# A Nanobody on a Weissella Antitoxin: Side Chains at the Interface

The target is the antitoxin component of a toxin-antitoxin system from Weissella, possibly one domain of the full protein. Antitoxins of this kind neutralize a partner toxin made by the same cell.

Target sequence: MENNNKDIRYLKAMLQFVDEIQEIASRQPLVDILDKPDVELSAIMMKLTQIGELVGRLSFNTIENYPDVPWIQIKGLRNTIVHEYEKVDREQLKDVITTDLDSLKDMLNDVVRNELRRTRNEF

The binder is a nanobody, a single antibody domain that reaches its target mainly through three loops, CDR1, CDR2 and CDR3.

Starting binder sequence: QVQLVESGGGLVQAEGSLRLSCLVSGDAFRSYPLGWYRQAPGKQREFVARIFTSIFTDYADSVRGRFTISKDNSKKTLYLQMGSLQPEDTAVYYCRLGWRGSYWGQGTQVTVSS

The predicted pose of the binder on its target:
């Protein structure tokens, strides 16, 4: 019960970091952020790292309740994006930042809504 | 309501190629993991491939390197490109959308002749 309340806070924090990444990426052409590694790219990478750390804090019960969520890959998201940035064309990395984060946000919102419903029903 | 409709199955010779499609109705296509499973006669349904995003893909060891999963968000269509097909790939292939349970298609038969 207490772990579920902490997990909801962690999930909401992950969603806030996704929103912040998307805000940074909306301020200028993304190719400029990627081609000129500077404060914006560093901020995006730090926030991706924080998302991964928050996954590591989730309880096993939450992880097991949502086996379709790619928790391991989300935890490694910063490393995945850095690897793609260095090895593949920038269009793939651009799609990750602009499109794939939207999908992650949608999925995490559904987890939060379901966890809030479960907590309310348990009281 | 989510509905999944597979297509593209058929008879193909060994070492051949085939592309399966799965059309997903509803608003859930982009937001949830999608995958392919298969069931051969007398066997349990087994995992083949799964995709959440272009960088979050996973494959069964038996198909890694031969099969490629992809999706087209604008067409709400999941794909499985199957290459170097072998008789042991013969099965009914099912499309799955995973969210708090499973939504399944009706399946499409793939038969690989030797």

Residues are numbered sequentially along each chain, not by an antibody scheme. Every structure and every outcome below was computed, not measured, so whether any of these designs really binds is unknown.

In the starting model, the nanobody sat on a face of the target built from helices and a short loop, P67 to P70. This face mixes greasy residues (L77, V96, M107, V111) with acidic ones (D68, D100, D106, D110). From the binder's CDR2, F52 and F56 lay against the target's P70 and its greasy neighbors, I55 met T80 and V96, and S54 hydrogen-bonded to D100. From CDR1, S31 and Y32 hydrogen-bonded to D106 and D110, while P33 touched D68 and M107. From CDR3, R96 formed a salt bridge with D68, W99 lay against Y66, D110 and V111, and R100 hydrogen-bonded to N114, with the like-charged R117 close by.

Each trial below changed the best design so far, called the parent sequence.

## Trial 1: F52T/G98R

This trial paired F52T in CDR2 with G98R in CDR3, and the variant ranked far lower than the parent sequence, which was kept. F52 had rested against the target's P70, S103, L104 and M107, while G98 had only grazed D68. The variant's pose was too uncertain to read new contacts. Threonine offers much less nonpolar surface than phenylalanine, which may explain part of the drop; the share due to G98R is unknown.

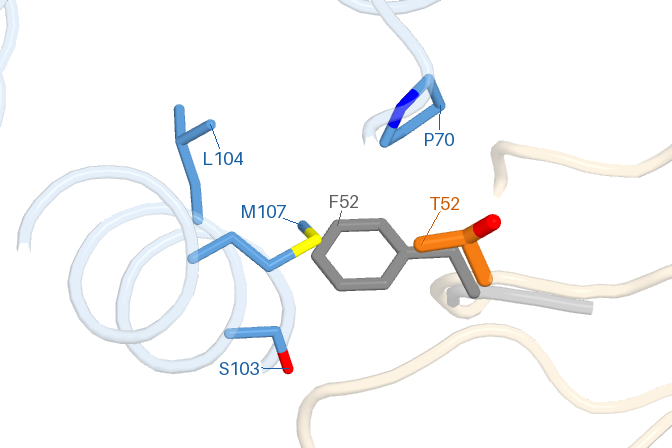
F52T beside the target's P70, S103, L104 and M107, with the old side chain in gray, the new one in orange and the target in blue. In every panel, a dashed line is a polar contact in that particular model; the text follows the consensus of the predictions, so the two can differ.

## Trial 2: I55Q/R100Q

With I55Q in CDR2 and R100Q in CDR3, predicted affinity decreased sharply, and the parent sequence stayed in place. I55 had met the target's T80 and V96; R100 had hydrogen-bonded to N114 despite the nearby positive charge of R117. The model could not place the variant reliably. One plausible cause is the polar glutamine replacing a greasy side chain at 55, but the two substitutions were not separated.

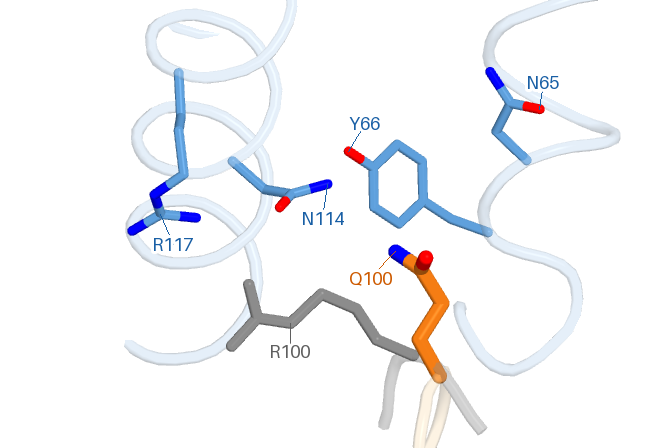
R100Q laid onto the parent's pose, near the target's N65, Y66, N114 and R117.

## Trial 3: Y32L/G101S

Y32L in CDR1 came with G101S in CDR3, and together they ranked far lower, so neither was carried forward. Y32 had both hydrogen-bonded to and lain against the target's D110, and G101 had made only slight contact with D68. No dependable pose came back. Leucine cannot hydrogen-bond through its side chain, so losing that link to D110 is a possible reason, though G101S may have mattered as much.

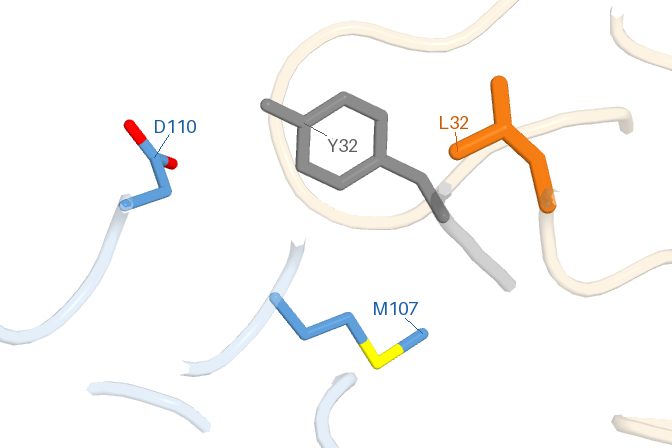
Y32L near the target's M107 and D110.

## Trial 4: T53V/R96N

T53V in CDR2 was joined by R96N in CDR3; the pair caused a large decrease in predicted affinity and was dropped. In the parent sequence, T53 sat against the target's D100, and R96 held a salt bridge with D68. The variant's own contacts could not be trusted. Asparagine carries no charge and cannot form that salt bridge, which probably hurt, but T53V cannot be cleared of blame.

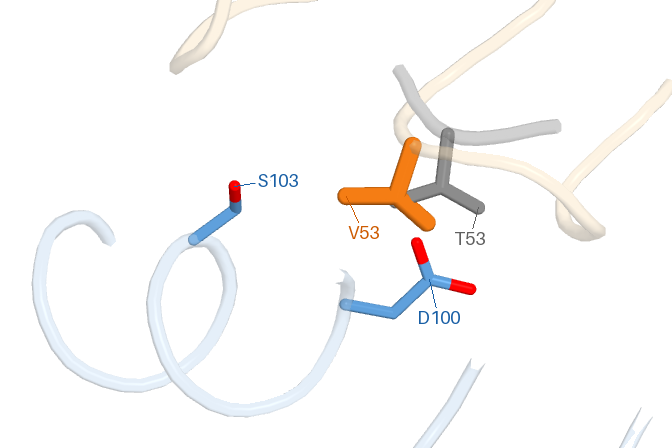
T53V near the target's D100 and S103.

## Trial 5: S54L/G98A

Here S54L in CDR2 was combined with G98A in CDR3. The variant ranked lower, though not as drastically as those before it, and the parent sequence remained. S54 had hydrogen-bonded to the target's D100; G98 had touched D68 only lightly. The new pose was unreliable. Leucine puts a greasy side chain where a small polar one had met an acidic residue, a likely but unproven reason for the loss.

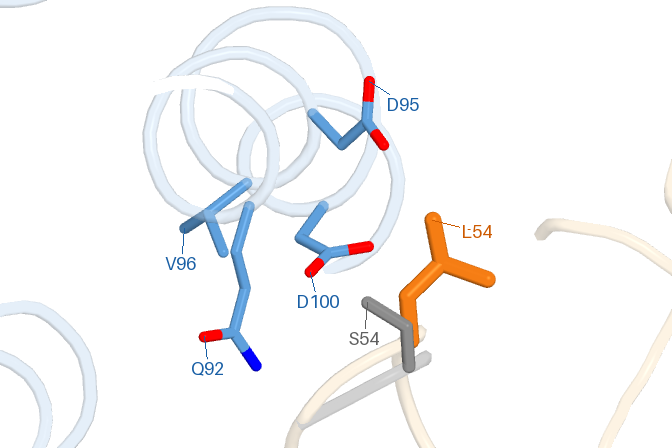
S54L near the target's Q92, D95, V96 and D100.

## Trial 6: P33L/W99R

P33L in CDR1 and W99R in CDR3 were tried together, and predicted affinity decreased plainly; the parent sequence did not change. P33 had rested on the target's D68 and M107, and W99 on Y66, D110 and V111. The variant could not be placed with confidence. Arginine might have been expected to suit D110, but it gives up the aromatic surface that tryptophan offered to Y66 and V111, which may have cost more.

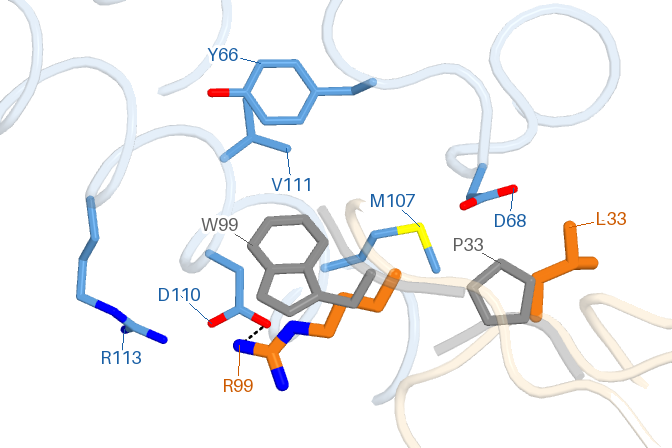
P33L and W99R near the target's Y66, D68, M107, D110, V111 and R113.

## Trial 7: I55L/W99F

I55L in CDR2 and W99F in CDR3 made a gentler pair, each keeping a greasy side chain. Predicted affinity increased, and both substitutions were carried forward. L55 kept its contact with the target's T80 but not with V96. F99 still met Y66, D110 and V111, and added V69 and M107. The neighboring R100 also gained a salt bridge with D110. The wider contacts of F99 and this new charge pairing fit the gain, although I55L was never tested alone.

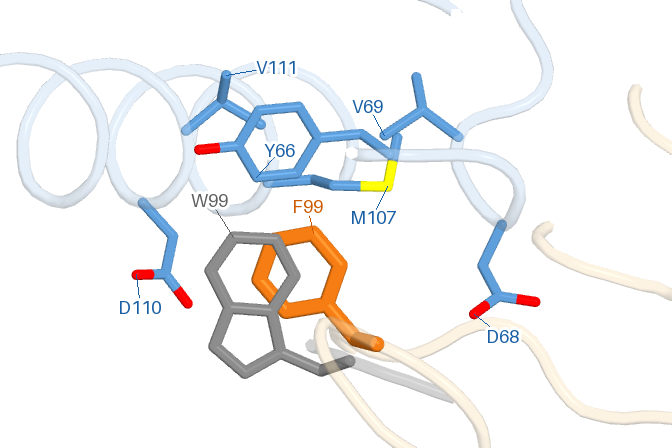
W99F near the target's Y66, D68, V69, M107, D110 and V111.

## Trial 8: Y32S/T57K

Y32S in CDR1 and T57K in CDR2 were added to the new parent sequence. The variant ranked higher, and both became part of the next parent. Y32 had by now only a slight contact with the target's D110, and S32 had no lasting one; K57 grazed Q73 just as T57 had. Elsewhere, the backbone of F99 gained a hydrogen bond to D68, while S31 lost its hydrogen bond to D106 and R100 moved away from Y66 and N114. With gains and losses mixed, the contacts do not clearly explain the improvement.

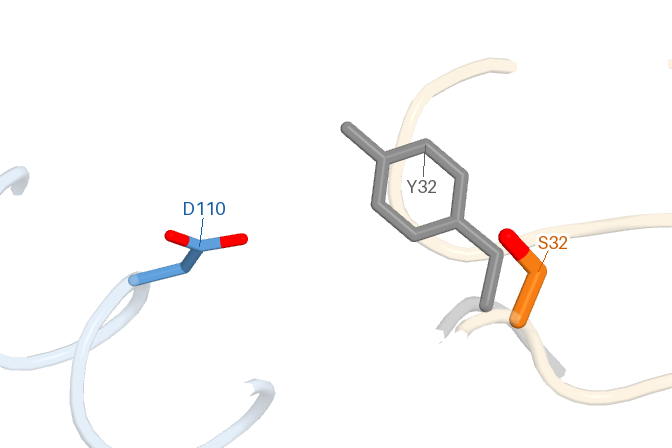
Y32S near the target's D110.

## Trial 9: S31T/G98I

S31T in CDR1 and G98I in CDR3 ranked far lower together, leaving the parent sequence as it was. Neither original residue did much at the interface: S31 lightly touched the target's M107, and G98 touched D68. The variant had no trustworthy pose. Isoleucine is far bulkier than glycine, and crowding is one possible cause, but the contacts themselves do not account for so large a drop.

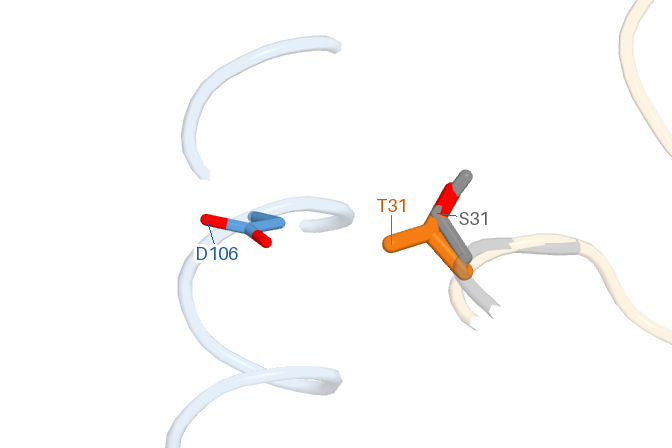
S31T laid onto the parent's pose, near the target's D106.

## Trial 10: F52L/T53R

Two neighbors in CDR2 changed here, F52L and T53R, and predicted affinity fell steeply; the parent sequence was retained. F52 had covered the target's P70, S103, L104 and M107, and T53 had both hydrogen-bonded to and rested against D100. The new arrangement was too uncertain to interpret. Leucine is greasy but lacks the aromatic ring, so the ring itself may matter at 52. The arginine's attraction to acidic D100 was evidently not enough to rescue the pair.

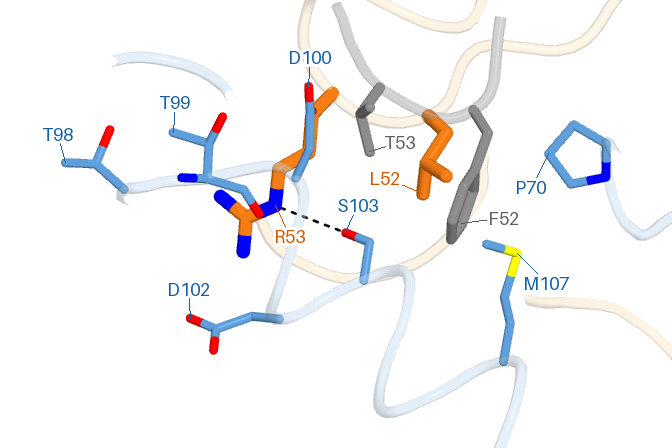
F52L and T53R near the target's P70, T98, T99, D100, D102, S103 and M107.

## Trial 11: P33I/F52S/F56I

Three substitutions were made at once: P33I in CDR1, with F52S and F56I in CDR2. The variant ranked far lower and was set aside. This time the model settled on a different pose. I33 lay against the target's P70 and M107, but S52 and I56 had no lasting contact, whereas F56 had covered P70, Q73, I74, L77 and L104. Losing two aromatic side chains from one greasy patch is the likeliest reason, though their separate shares are unknown.

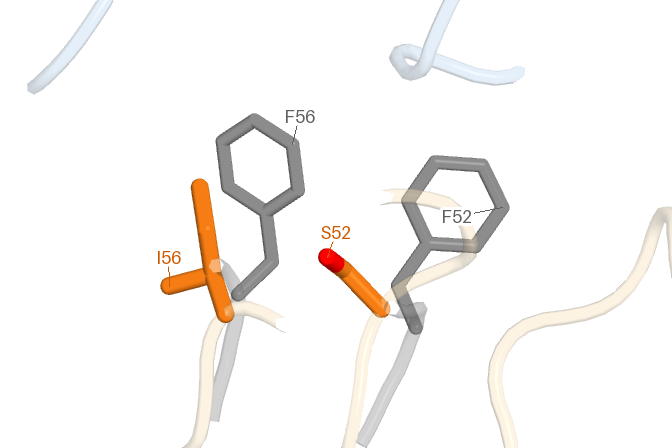
F52S and F56I, with the old binder laid onto the new pose and no target residue close enough to be drawn.

## Trial 12: D58S/F99L

D58S in CDR2 and F99L in CDR3 brought a large decrease in predicted affinity, and the parent sequence stood. D58 had rested against the target's Q73, which S58 only grazed. L99 kept the backbone hydrogen bond to D68 and still met M107 and D110, but it lost V69 and V111 while touching Y66. The reduced contact at both positions fits the result, without showing which substitution weighed more.

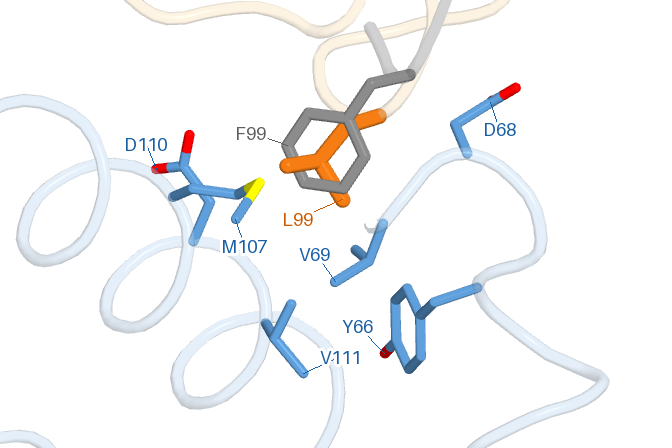
F99L near the target's Y66, D68, V69, M107, D110 and V111.

## Trial 13: F52H/F99V

F52H in CDR2 was paired with F99V in CDR3, and the variant ranked far below the parent sequence, which was kept. Both phenylalanines had lain on greasy parts of the target, F52 on P70, L104 and M107 and F99 on V69, M107 and V111. No reliable pose was found. Histidine is aromatic but more polar, and valine is greasy but smaller, so each probably filled its place less well.

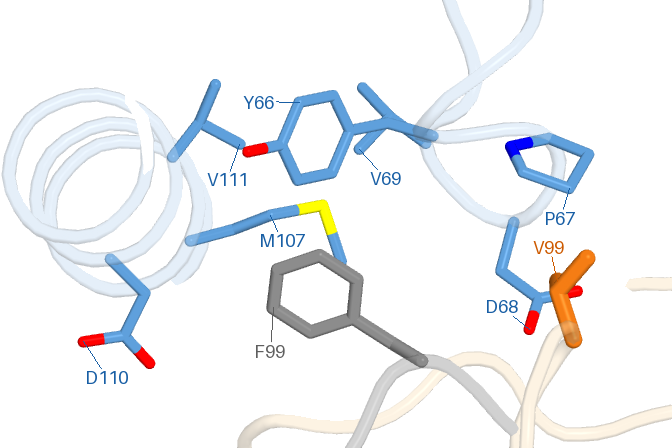
F99V laid onto the parent's pose, near the target's Y66, P67, D68, V69, M107, D110 and V111.

## Trial 14: R30K/P33T/S102D

This trial joined R30K and P33T in CDR1 with S102D in CDR3. Predicted affinity increased, and all three substitutions entered the parent sequence. P33 had rested on the target's D68 and M107; T33 kept D68, gave up M107, and gained a hydrogen bond to the backbone of D68. The binder's R50 also gained one to the backbone of P67. K30 lost R30's slight contacts, and the binder's residue 102 touched nothing before or after. The new hydrogen bonds may explain the gain, but no single substitution can be credited.

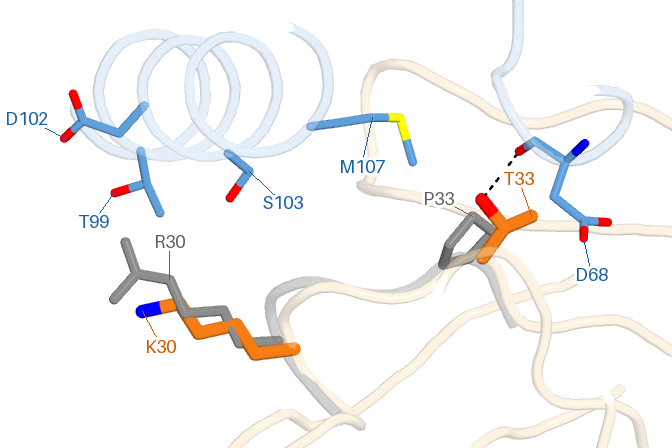
R30K and P33T near the target's D68, T99, D102, S103 and M107.

## Trial 15: T53R/D58T

T53R and D58T, both in CDR2, ranked far lower as a pair, and the parent sequence was unchanged. T53 had hydrogen-bonded to the target's D100, and D58 had rested against Q73. The variant's pose was not dependable. Arginine is much larger than threonine and may not fit beside D100 despite its favorable charge; D58T could also have contributed.

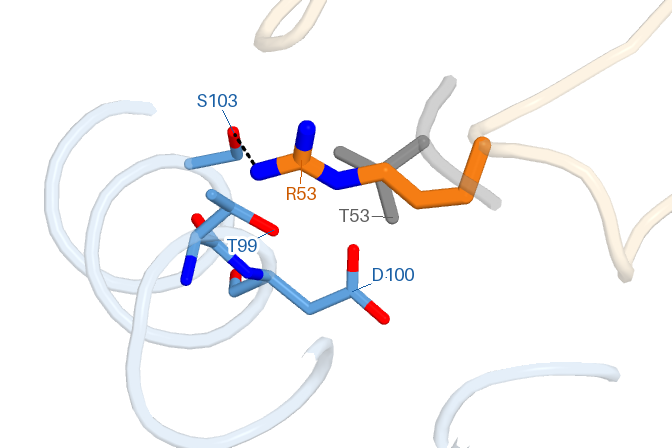
T53R near the target's T99, D100 and S103.

## Trial 16: R50I/D58S

R50I and D58S, again both in CDR2, caused a steep fall in predicted affinity and were not kept. R50 had hydrogen-bonded to the backbone of the target's P67, and I50 made no lasting contact at all. S58 only grazed Q73, where D58 had rested more fully. Isoleucine's side chain cannot hydrogen-bond, so the lost link to P67 is a likely part of the cause.

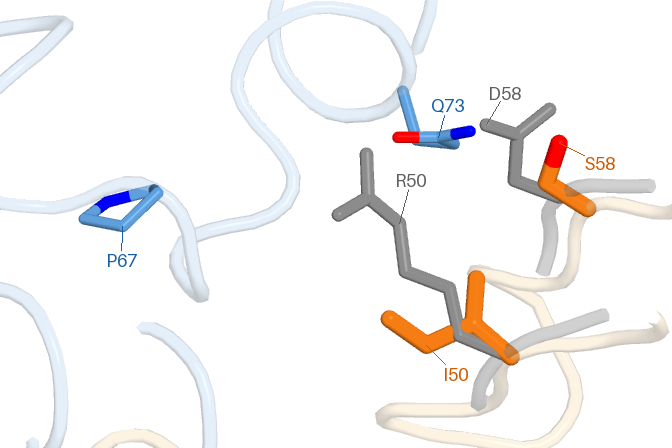
R50I and D58S near the target's P67 and Q73.

## Trial 17: F56W/F99S

With F56W in CDR2 and F99S in CDR3, the variant ranked far lower, and the parent sequence was retained. W56 touched the same target residues as F56: P70, Q73, I74, L77 and L104. S99, however, only grazed D68 and M107. Hydrogen bonds from R50 to P67 and from S54 to D100 also disappeared. Small, polar serine cannot replace the greasy surface of phenylalanine, which probably explains much of the loss, though the larger W56 may have disturbed its neighbors.

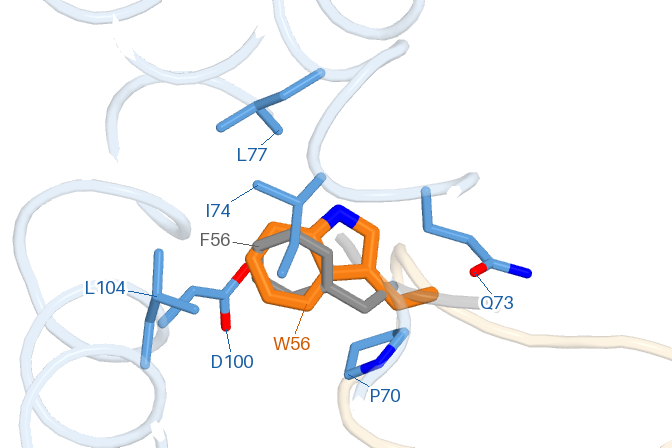
F56W near the target's P70, Q73, I74, L77, D100 and L104.

## Trial 18: K57T/R96K

K57T restored the starting residue in CDR2, while R96K swapped one positive side chain for another in CDR3. Predicted affinity decreased greatly, and neither was adopted. K57 had only grazed the target's Q73, but R96 had held the salt bridge with D68. The variant could not be placed reliably. Lysine has the same charge as arginine, so charge alone may not be enough at 96.

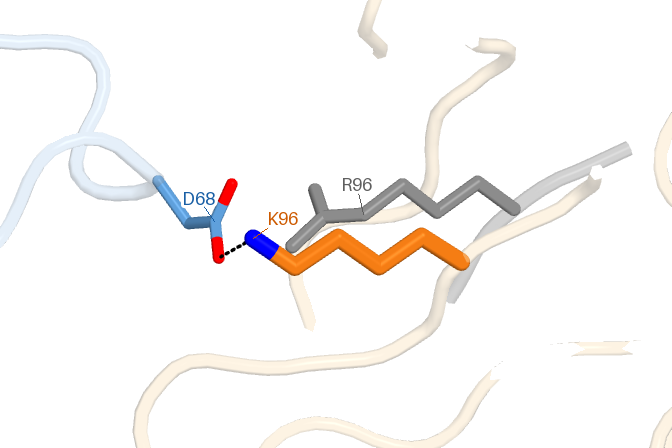
R96K near the target's D68.

## Trial 19: R96K/G98R

R96K appeared again, now with G98R, also in CDR3. The variant ranked far lower, and the parent sequence was not replaced. R96 had paired with the target's D68, which G98 lightly touched. Once more, no trustworthy pose emerged. The result agrees with a preference for arginine at 96, but the bulky, charged side chain at 98 could also be responsible.

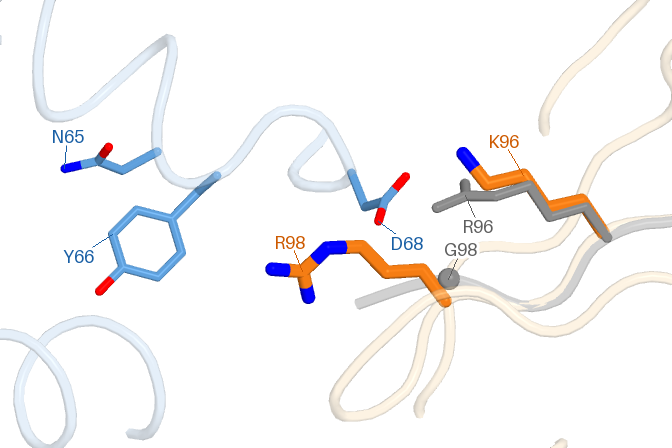
R96K and G98R laid onto the parent's pose, near the target's N65, Y66 and D68.

## The Best Design

The best design was the one reached in trial 14. It differs from the start by R30K, Y32S, P33T, I55L, T57K, W99F and S102D, and its predicted affinity is far higher.

Final binder sequence: QVQLVESGGGLVQAEGSLRLSCLVSGDAFKSSTLGWYRQAPGKQREFVARIFTSLFKDYADSVRGRFTISKDNSKKTLYLQMGSLQPEDTAVYYCRLGFRGDYWGQGTQVTVSS

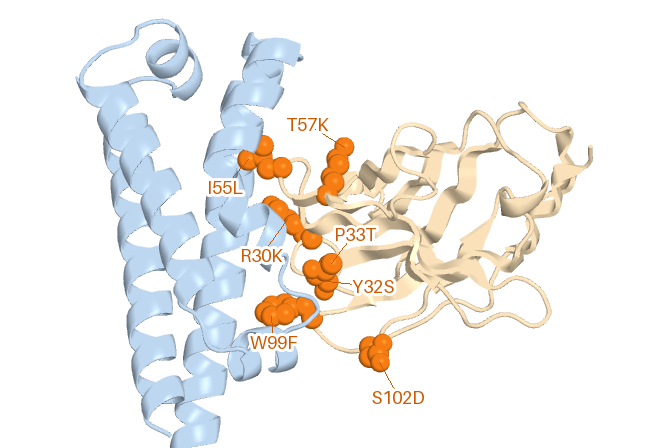
The whole final complex, with the target in pale blue, the binder in pale orange, and the side chains that differ from the start as orange spheres.

## What This Target Wants from a Binder

The predictions favor aromatic side chains at three positions. F52 and F56 cover the greasy patch around the target's P70, L77, L104 and M107, and every replacement tried at 52 (T, L, S and H) ranked far lower. At 56, I and W both appeared in losing variants, but always beside another disruptive substitution. At 99, F ranked above W in a paired trial, while R, L, V and S all came with losses. Position 55 seems to want a greasy side chain: L was accepted, and Q was not.

The acidic residues call for polar or positive partners of the right size. R96 pairs with D68, and neither N nor K stood in for it. R100 pairs with D110 in the final model. T53 and S54 serve D100, where V or R at 53 and L at 54 came with losses. R50 and T33 reach the backbone of the P67 to P70 loop, and D58 rests on Q73.

It also looks wise to leave G98 alone, since A, I and R all appeared in losing variants, though never by themselves. Position 32 remains open: L lost and S gained, each with a different partner and parent sequence. Because almost every trial combined substitutions, these are preferences to test one at a time, not settled rules.